# Substitutions in a nanobody against an exonuclease

The target was an exonuclease, or one domain of it: MSIHALPLSDAVILDTETTGLDSSARIVEISLIDAESGLTLYSGLVNPMIQIPAEATAIHGITNEDVADKPTFDVVWNEIKDFLFEQHVIVYNFDYDYRLIKQSLSDFDYPLANLIHFFGGGLCAMAWYAEFYGDWNDYHECYKWQRLTAACAQQNIDVSDLTAHRALADCEMTRRLIHAVNAKIKG

The starting nanobody, numbered sequentially along its chain, was: EVQLQASGGGLVQPGGSLRLSCAASGITVSDFTMSWYRQAPGKQREVVATILRNGAAAYQDSVEGRFTISRDMAKNTVYLQMNSLKPEDTAVYFCNARSSRGGPQEYWGQGTQVTVSS

Predicted starting complex, target first:
Amino acid sequence: MSIHALPLSDAVILDTETTGLDSSARIVEISLIDAESGLTLYSGLVNPMIQIPAEATAIHGITNEDVADKPTFDVVWNEIKDFLFEQHVIVYNFDYDYRLIKQSLSDFDYPLANLIHFFGGGLCAMAWYAEFYGDWNDYHECYKWQRLTAACAQQNIDVSDLTAHRALADCEMTRRLIHAVNAKIKG
Amino acid sequence: EVQLQASGGGLVQPGGSLRLSCAASGITVSDFTMSWYRQAPGKQREVVATILRNGAAAYQDSVEGRFTISRDMAKNTVYLQMNSLKPEDTAVYFCNARSSRGGPQEYWGQGTQVTVSS
Repeated sequence: MSIHALPLSDAVILDTETTGLDSSARIVEISLIDAESGLTLYSGLVNPMIQIPAEATAIHGITNEDVADKPTFDVVWNEIKDFLFEQHVIVYNFDYDYRLIKQSLSDFDYPLANLIHFFGGGLCAMAWYAEFYGDWNDYHECYKWQRLTAACAQQNIDVSDLTAHRALADCEMTRRLIHAVNAKIKG
Repeated sequence: EVQLQASGGGLVQPGGSLRLSCAASGITVSDFTMSWYRQAPGKQREVVATILRNGAAAYQDSVEGRFTISRDMAKNTVYLQMNSLKPEDTAVYFCNARSSRGGPQEYWGQGTQVTVSS
């Protein structure tokens, strides 16, 4: 067996929705679930303190009106950090969400070096699944990444009860994917 | 040997309260993620509350605001305080301990029956 199951104990699945993809982007939604049980640890909207572009709203459905009265990310961080401490933090595309967390905290005199205590051992479910799926790209010398919805379809995972591109739903899709693939690795 | 002894169930009227206890031996509760699950007849077992090793707690939506999970380190015991009980809370309640340290570890207690009936 060349690939190992992802941990489900002491593990949290995290996902975000954002204003965009570049260095000016900010988080507008964040959700955390327990990887084993699926219990919601936190789910909420975030006031990004900038306008949400229409193209971002077209993807996740979150508007400026939805976030206007919501807490800023420094407040949200103080509510969620204890759920991340000493946990395996699993993200579908870890580097992206980690970068967005850093960007969103950069507006507040938060010591970003401290984030290593929460994310230093983080796990990327997208990279893990790409290796499991095994679609090698000779040109880039890596396994081809699979979008979350494609990965779920490839593993025959029913997600018809979930709305893609919302943080809580995407967390649960990631959880179902991990459980399904772990079961195949073990047996 | 690890044992999780759940107790404190019973028959209560709607709106009543119960406190469930999960006394642990063979483990220290603060080294584990501790959870309460419940299973109603004909239904799948579901998580109702979890307390992490650092004390952070979370709840299923249907019980948030009514149930409280807590620990007593001196007694090595986890509690579930259940207030404002409803007939839909009727189930067998199970204590669960999980850890990834030294490889995956999971332990289940025996269930304790909670019945909410007028």

All structures and binding effects here were computed, and it would take experiments to confirm them.

1. The first mutant had tyrosine in place of Arg98, a residue in the binder's CDR3 that lay against the target's Glu36. Predicted binding was sharply reduced, and the starting design remained the current lead. The mutant could not be placed reliably on the target. A rigid, neutral ring was probably a poor replacement for a flexible, positive side chain beside this acidic loop.

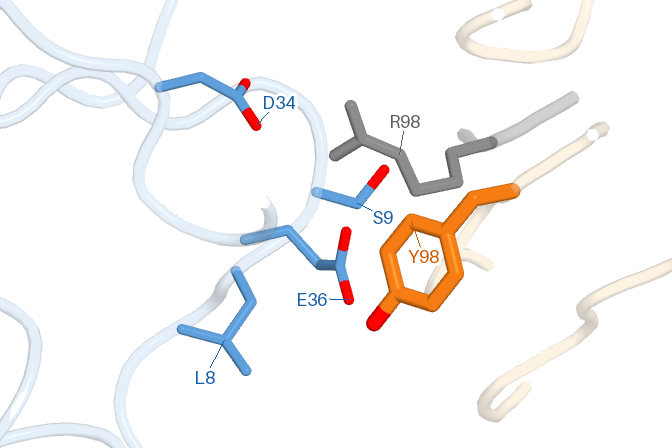
Tyrosine in place of Arg98 near the target's Ser9, Asp34 and Glu36, with the old side chain gray, the new one orange and target residues blue. The close-ups each come from a single predicted structure, whose polar contacts are dashed; some don't hold up in repeat predictions, and the text doesn't count them.

2. Asparagine went in place of Thr33 in CDR1, and tyrosine in place of Ala57 in CDR2. The threonine had hydrogen-bonded to the target's Asp10, while the alanine only grazed its Phe83. The modelled interface deteriorated greatly. Asn33 still bonded to Asp10 and Tyr57 still only grazed Phe83, so the contacts did not explain the loss.

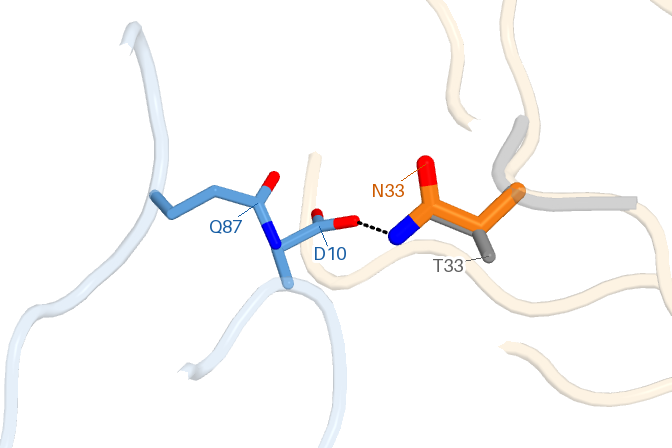
Asparagine in place of Thr33, with the target's Asp10 and Gln87.

3. This mutant combined methionine in place of Ala56 with tyrosine in place of Ser100. Ala56, in CDR2, had rested on Asp82 and Phe83 in a target helix. Ser100, in CDR3, had lain against the target's Ser9 and Asp10, hydrogen-bonding to Asp10 through both backbone and side chain. Predicted affinity was much lower, and no dependable binding mode emerged. Either larger side chain may have crowded a close contact.

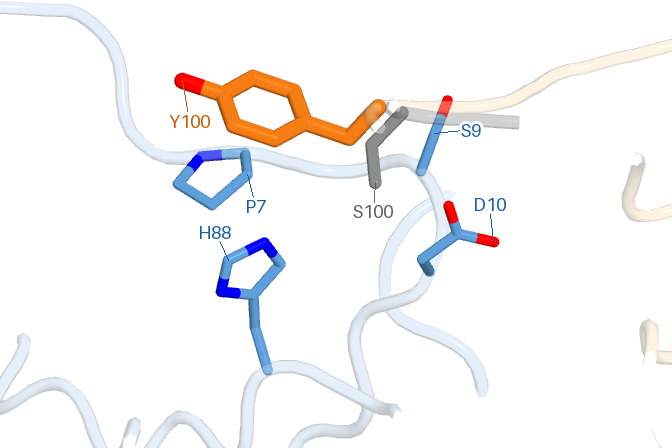
Tyrosine in place of Ser100, with the target's Pro7, Ser9, Asp10 and His88.

4. Two CDR2 substitutions came together: lysine in place of Leu52 and proline in place of Ala56. Both old residues had touched the target's Phe83, and the alanine also met its Asp82. The pair was predicted to diminish binding severely, leaving the nanobody's position uncertain. Lysine may have brought charge into a nonpolar contact, or proline may have distorted the loop.

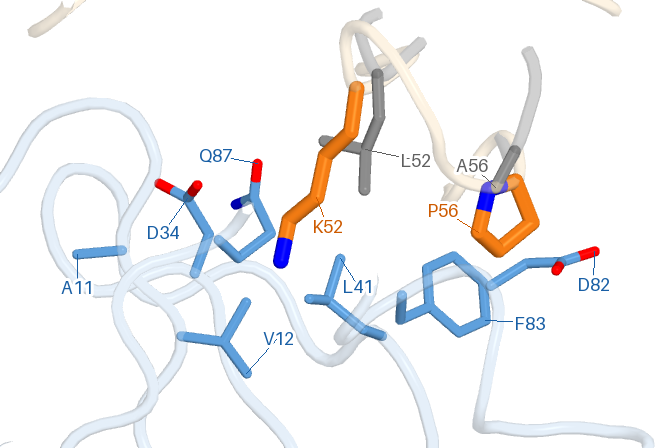
Lysine in place of Leu52 and proline in place of Ala56, overlaid on the earlier design's pose beside the target's Leu41, Asp82 and Phe83.

5. Arginine in place of Ala56 was tried alone, at the contact with the target's Asp82 and Phe83. Predicted binding was greatly reduced, and no well-defined complex was found. Although arginine could in principle pair with Asp82, the result suggested that there was too little room against the helix for so long a side chain.

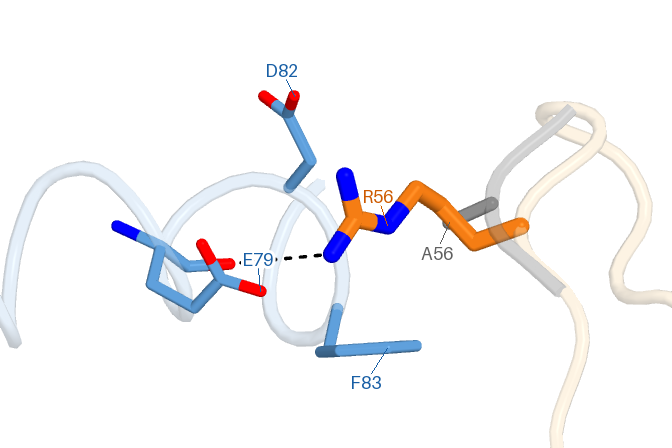
Arginine in place of Ala56, with the target's Glu79, Asp82 and Phe83.

6. The next mutant carried valine in place of Ala58, a CDR2 residue resting on Leu41 in a target strand, and lysine in place of Arg98, which met the target's Glu36. The modelled interface deteriorated markedly, and its contacts could not be assigned with confidence. Both substitutions were conservative, but valine's branch may not have fitted, or lysine may have lacked arginine's reach and broad charged tip.

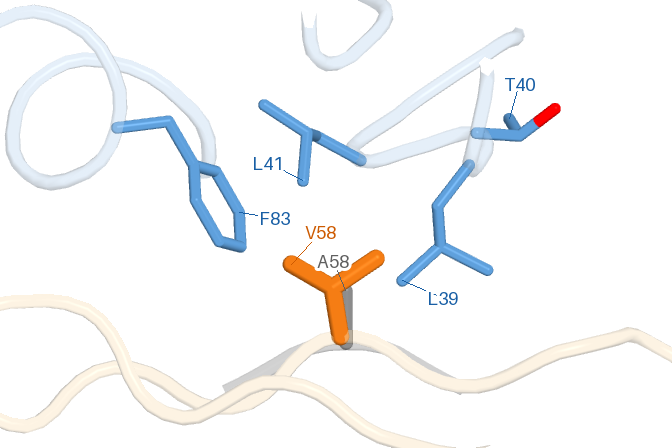
Valine in place of Ala58, overlaid on the earlier design's pose beside the target's Leu39, Thr40, Leu41 and Phe83.

7. Leucine was put in place of Arg53 in CDR2, and threonine in place of Ser99 in CDR3. The arginine had formed a salt bridge with the target's Asp10 and a hydrogen bond to its Glu86 backbone, whereas the serine only brushed its Ser9 and Asp10. Predicted affinity was far lower, with no trustworthy placement of the binder. Leucine's side chain could supply neither of arginine's polar interactions, making it the likelier cause, though it was not tested alone.

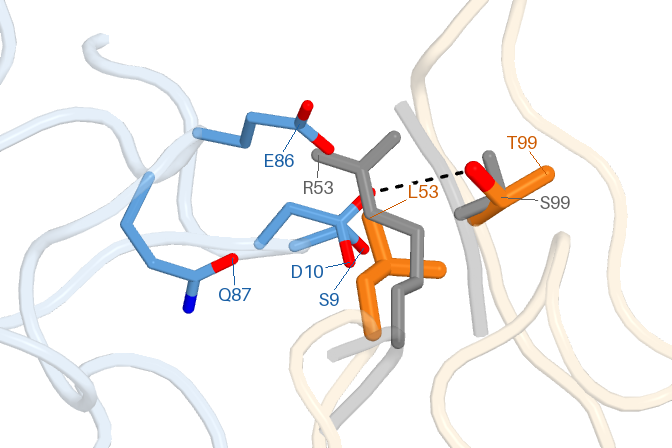
Leucine in place of Arg53 and threonine in place of Ser99, with the target's Ser9, Asp10, Glu86 and Gln87.

8. Aspartate in place of Asn54 was paired with glycine in place of Ser100. The CDR2 asparagine had hydrogen-bonded to the backbone of the target's Asp82, and the serine to its Asp10. Together they were predicted to diminish binding strongly, and the bound arrangement was unresolved. Each removed a side-chain hydrogen-bond donor, and aspartate also added negative charge near an acidic residue, so either could have been responsible.

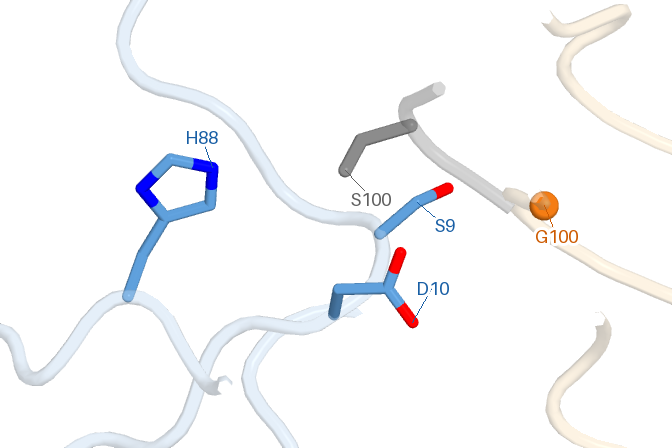
Glycine in place of Ser100, overlaid on the earlier design's pose beside the target's Ser9, Asp10 and His88.

9. In CDR3, phenylalanine went in place of Ser99 and alanine in place of Ser100. The first serine had skimmed the target's Ser9 and Asp10, while the second sat against both and bonded to Asp10. Predicted binding was heavily reduced, and the new contacts were uncertain. The bulk of the ring and the loss of the hydroxyl at position 100 were both plausible causes.

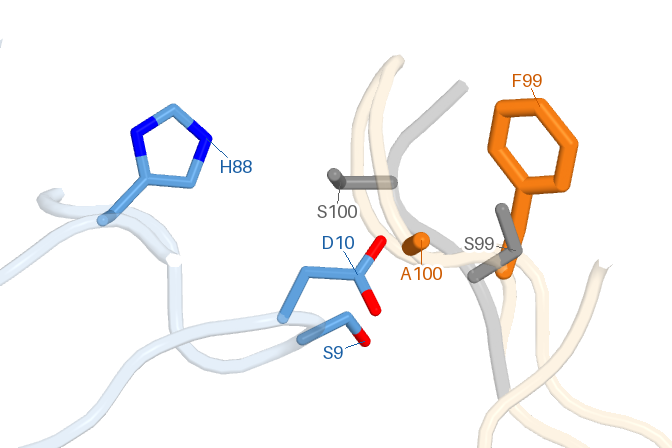
Phenylalanine in place of Ser99 and alanine in place of Ser100, overlaid on the earlier design's pose beside the target's Ser9, Asp10 and His88.

10. This mutant of the starting design had threonine in place of Ser99 and tyrosine in place of Gly102, both in CDR3. The serine had lightly touched the target's Ser9 and Asp10, and the glycine made no lasting contact. The modelled interface improved greatly, and the mutant became the current lead. Thr99 now hydrogen-bonded to Asp10, while Tyr102 found no consistent partner on the target. Threonine's branch may have held its hydroxyl toward the carboxylate, although this mutant alone could not divide the credit.

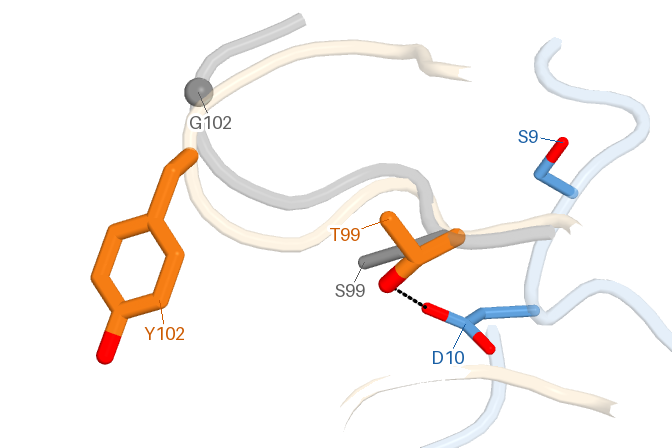
Threonine in place of Ser99 and tyrosine in place of Gly102, with the target's Ser9 and Asp10.

11. Asparagine was introduced in place of both Leu52, which leaned on the target's Phe83, and Gln105, a CDR3 residue without a persistent target contact. Predicted affinity was much lower than for the current lead, and no reliable complex emerged. As with lysine earlier, a polar residue at position 52 probably suited the aromatic ring poorly, but both mutants carried a second substitution.

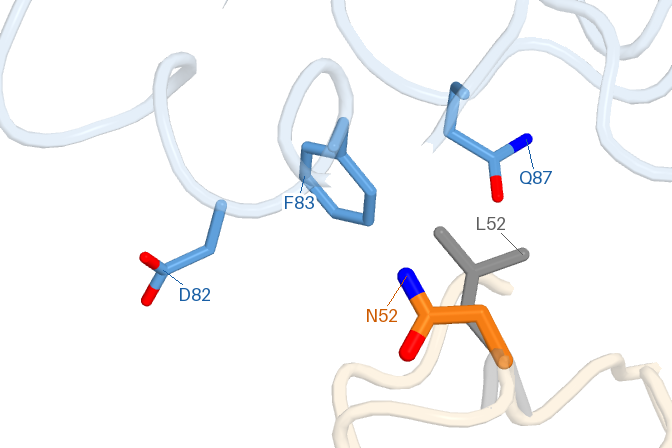
Asparagine in place of Leu52, overlaid on the earlier design's pose beside the target's Asp82, Phe83 and Gln87.

12. The sole substitution was arginine in place of Ser100, which had nestled against the target's Ser9 and bonded to its Asp10. It was predicted to diminish binding sharply, and the binder had no clear position. A charge complementary to Asp10 was evidently not enough, and the site seemed to need a short side chain.

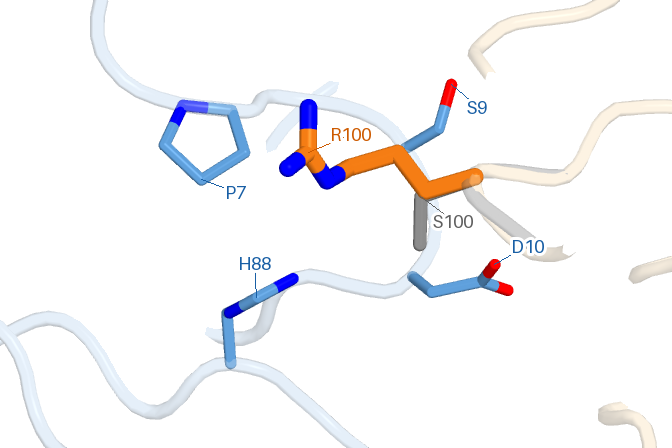
Arginine in place of Ser100, with the target's Pro7, Ser9, Asp10 and His88.

13. Serine was restored in place of Thr99, which had hydrogen-bonded to the target's Asp10, while the binder kept Tyr102. Predicted binding was greatly reduced. Ser99 again only skimmed the target's Ser9 and Asp10, and the binder's Ser100 gained a hydrogen bond to the Ser9 backbone but lost its close fit against Asp10. This isolated threonine's contribution and supported the idea that its methyl group helped to orient the loop. Whether Tyr102 added anything remained unknown.

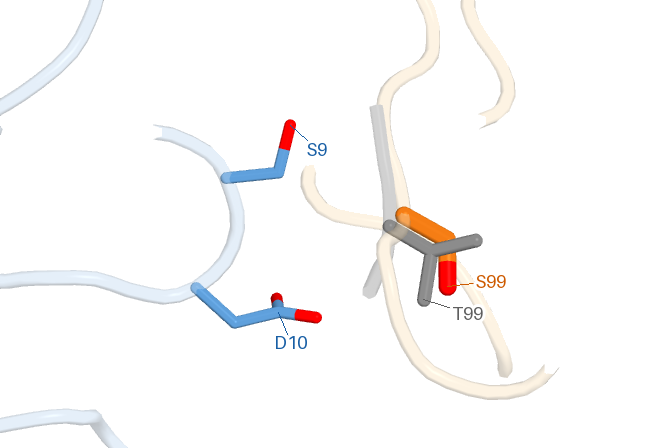
Serine in place of Thr99, with the target's Ser9 and Asp10.

14. Asparagine was tried in place of Ala56, facing the target's Asp82 and Phe83. The modelled interface deteriorated severely and gave no dependable contacts. Even a modestly larger, neutral side chain was poorly tolerated, which suggested a tight space suited to alanine's methyl group.

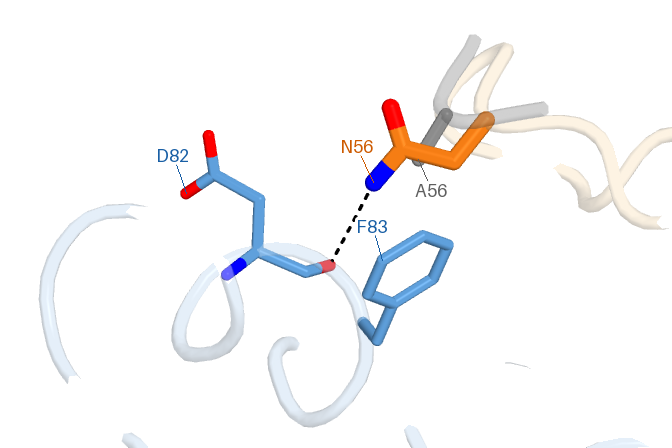
Asparagine in place of Ala56, with the target's Asp82 and Phe83.

15. Isoleucine in place of Ala56 came with histidine in place of Arg101. The alanine had sat on the target's Asp82 and Phe83, and the CDR3 arginine just reached its Asp10. Predicted affinity was far lower, and the binding mode was uncertain. Crowding at position 56, even by a nonpolar residue, would fit the other substitutions there, although histidine may have contributed.

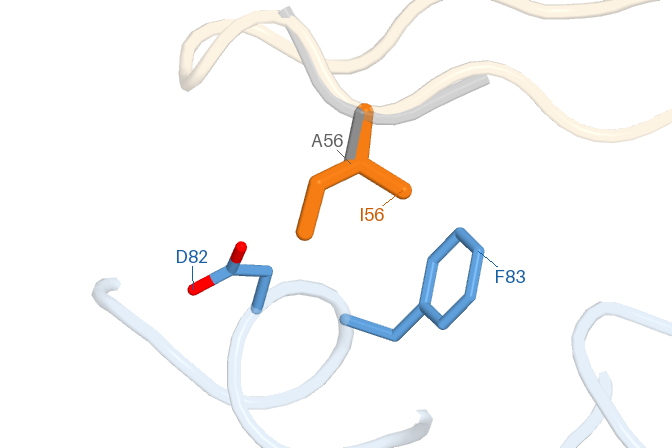
Isoleucine in place of Ala56, overlaid on the earlier design's pose beside the target's Asp82 and Phe83.

16. Aspartate went in place of Ser100, which had touched the target's Ser9 and bonded to its Asp10 through backbone and hydroxyl. Predicted binding was improved, and this mutant became the current lead. Asp100 stayed against Ser9 and Asp10 and kept the backbone bond, but its side chain now hydrogen-bonded to the target's His88. The binder's Arg101 gained a backbone bond to Asp10, while its Thr33 lost its bond to that residue. A short carboxylate reaching the histidine apparently outweighed any repulsion from Asp10.

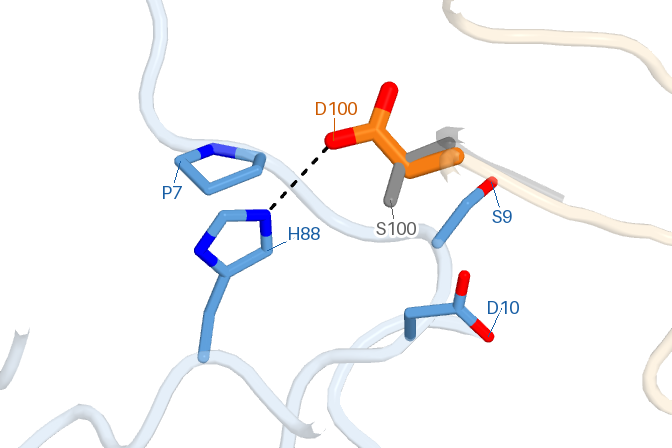
Aspartate in place of Ser100, with the target's Pro7, Ser9, Asp10 and His88.

17. Methionine in place of Tyr59 was combined with leucine in place of Arg101. The CDR2 tyrosine had made glancing contact with the target's Leu39 and Thr40, and the arginine's backbone had bonded to its Asp10. The pair was predicted to boost binding, and both were carried into the current lead. Met59 touched the same residues just as lightly, and Leu101 lost the backbone bond and only grazed Asp10. The binder's Thr33 regained its bond to Asp10, but this exchange did not clearly explain the gain, and neither substitution could be credited alone.

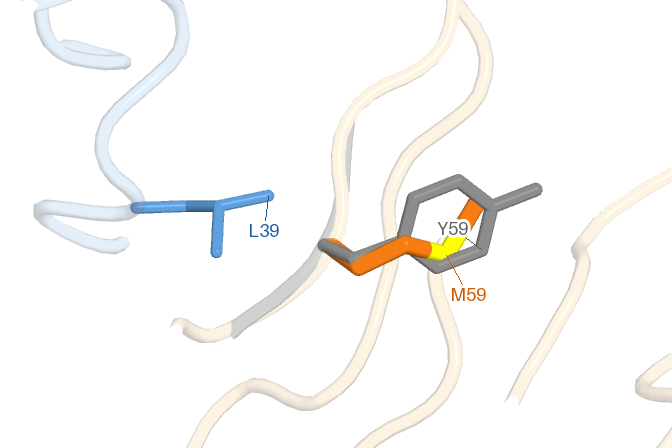
Methionine in place of Tyr59, with the target's Leu39.

18. Valine was put in place of Thr33, which hydrogen-bonded to the target's Asp10. Predicted affinity was lower, and the current lead was retained. Val33 only brushed the target's Ser9 and Asp10. The binder's Arg98 moved its salt bridge from the target's Glu36 to Asp34 and, like the binder's Asp100, gained a bond to the Ser9 backbone. The binder's Tyr37 left the target's Ser37, and its Arg53 lost a salt bridge with the target's Glu86. Because valine resembles threonine in shape, the missing hydroxyl probably caused this wider shift.

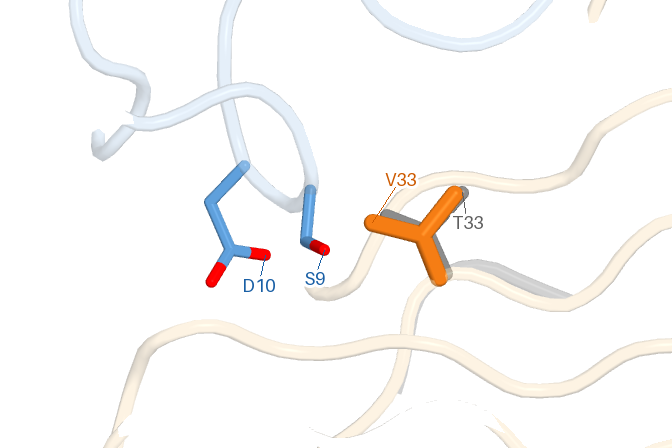
Valine in place of Thr33, with the target's Ser9 and Asp10.

The best design was mutant 17, which carried Met59, Thr99, Asp100, Leu101 and Tyr102. Its interface was modelled with confidence, and its predicted binding was greatly improved over the start.

Its sequence was: EVQLQASGGGLVQPGGSLRLSCAASGITVSDFTMSWYRQAPGKQREVVATILRNGAAAMQDSVEGRFTISRDMAKNTVYLQMNSLKPEDTAVYFCNARTDLYGPQEYWGQGTQVTVSS

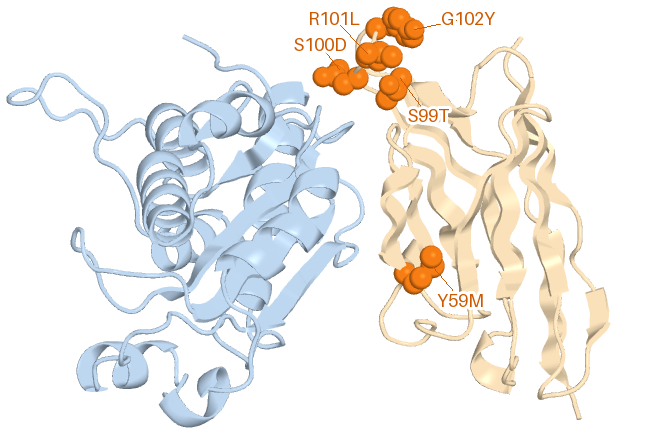
The whole final complex, with the target pale blue, the binder pale orange and the side chains that differ from the start as orange spheres.

The predictions favored a polar network around the target's Asp10. On the binder, this meant threonine hydroxyls at positions 33 and 99, Arg53 bridging the target's Asp10 and Glu86, and a short polar residue at 100, preferably aspartate reaching the target's His88. The evidence was clearest at 33, 99 and 100, where single substitutions were compared. Arginine was also preferred at binder position 98, beside the target's Glu36.

Around the target's Phe83, the predictions favored a close, largely nonpolar fit from the binder's Leu52, Ala56 and Ala58, with its Asn54 bonding to the target's Asp82 backbone. Of these positions, only 56 was tested alone. The framework residues Tyr37 and Val47 met the target's loop around Ser37 and were never varied, while the separate value of the binder's Met59, Leu101 and Tyr102 remained unresolved.

The predictions argued against enlarging the binder's Ala56, or placing a bulky residue at 100, tyrosine at 98, serine at 99 or valine at 33. Adding arginine at 56 or 100 simply because a target aspartate lay nearby was also disfavored, since size and hydrogen-bond geometry appeared to matter more there than opposite charge.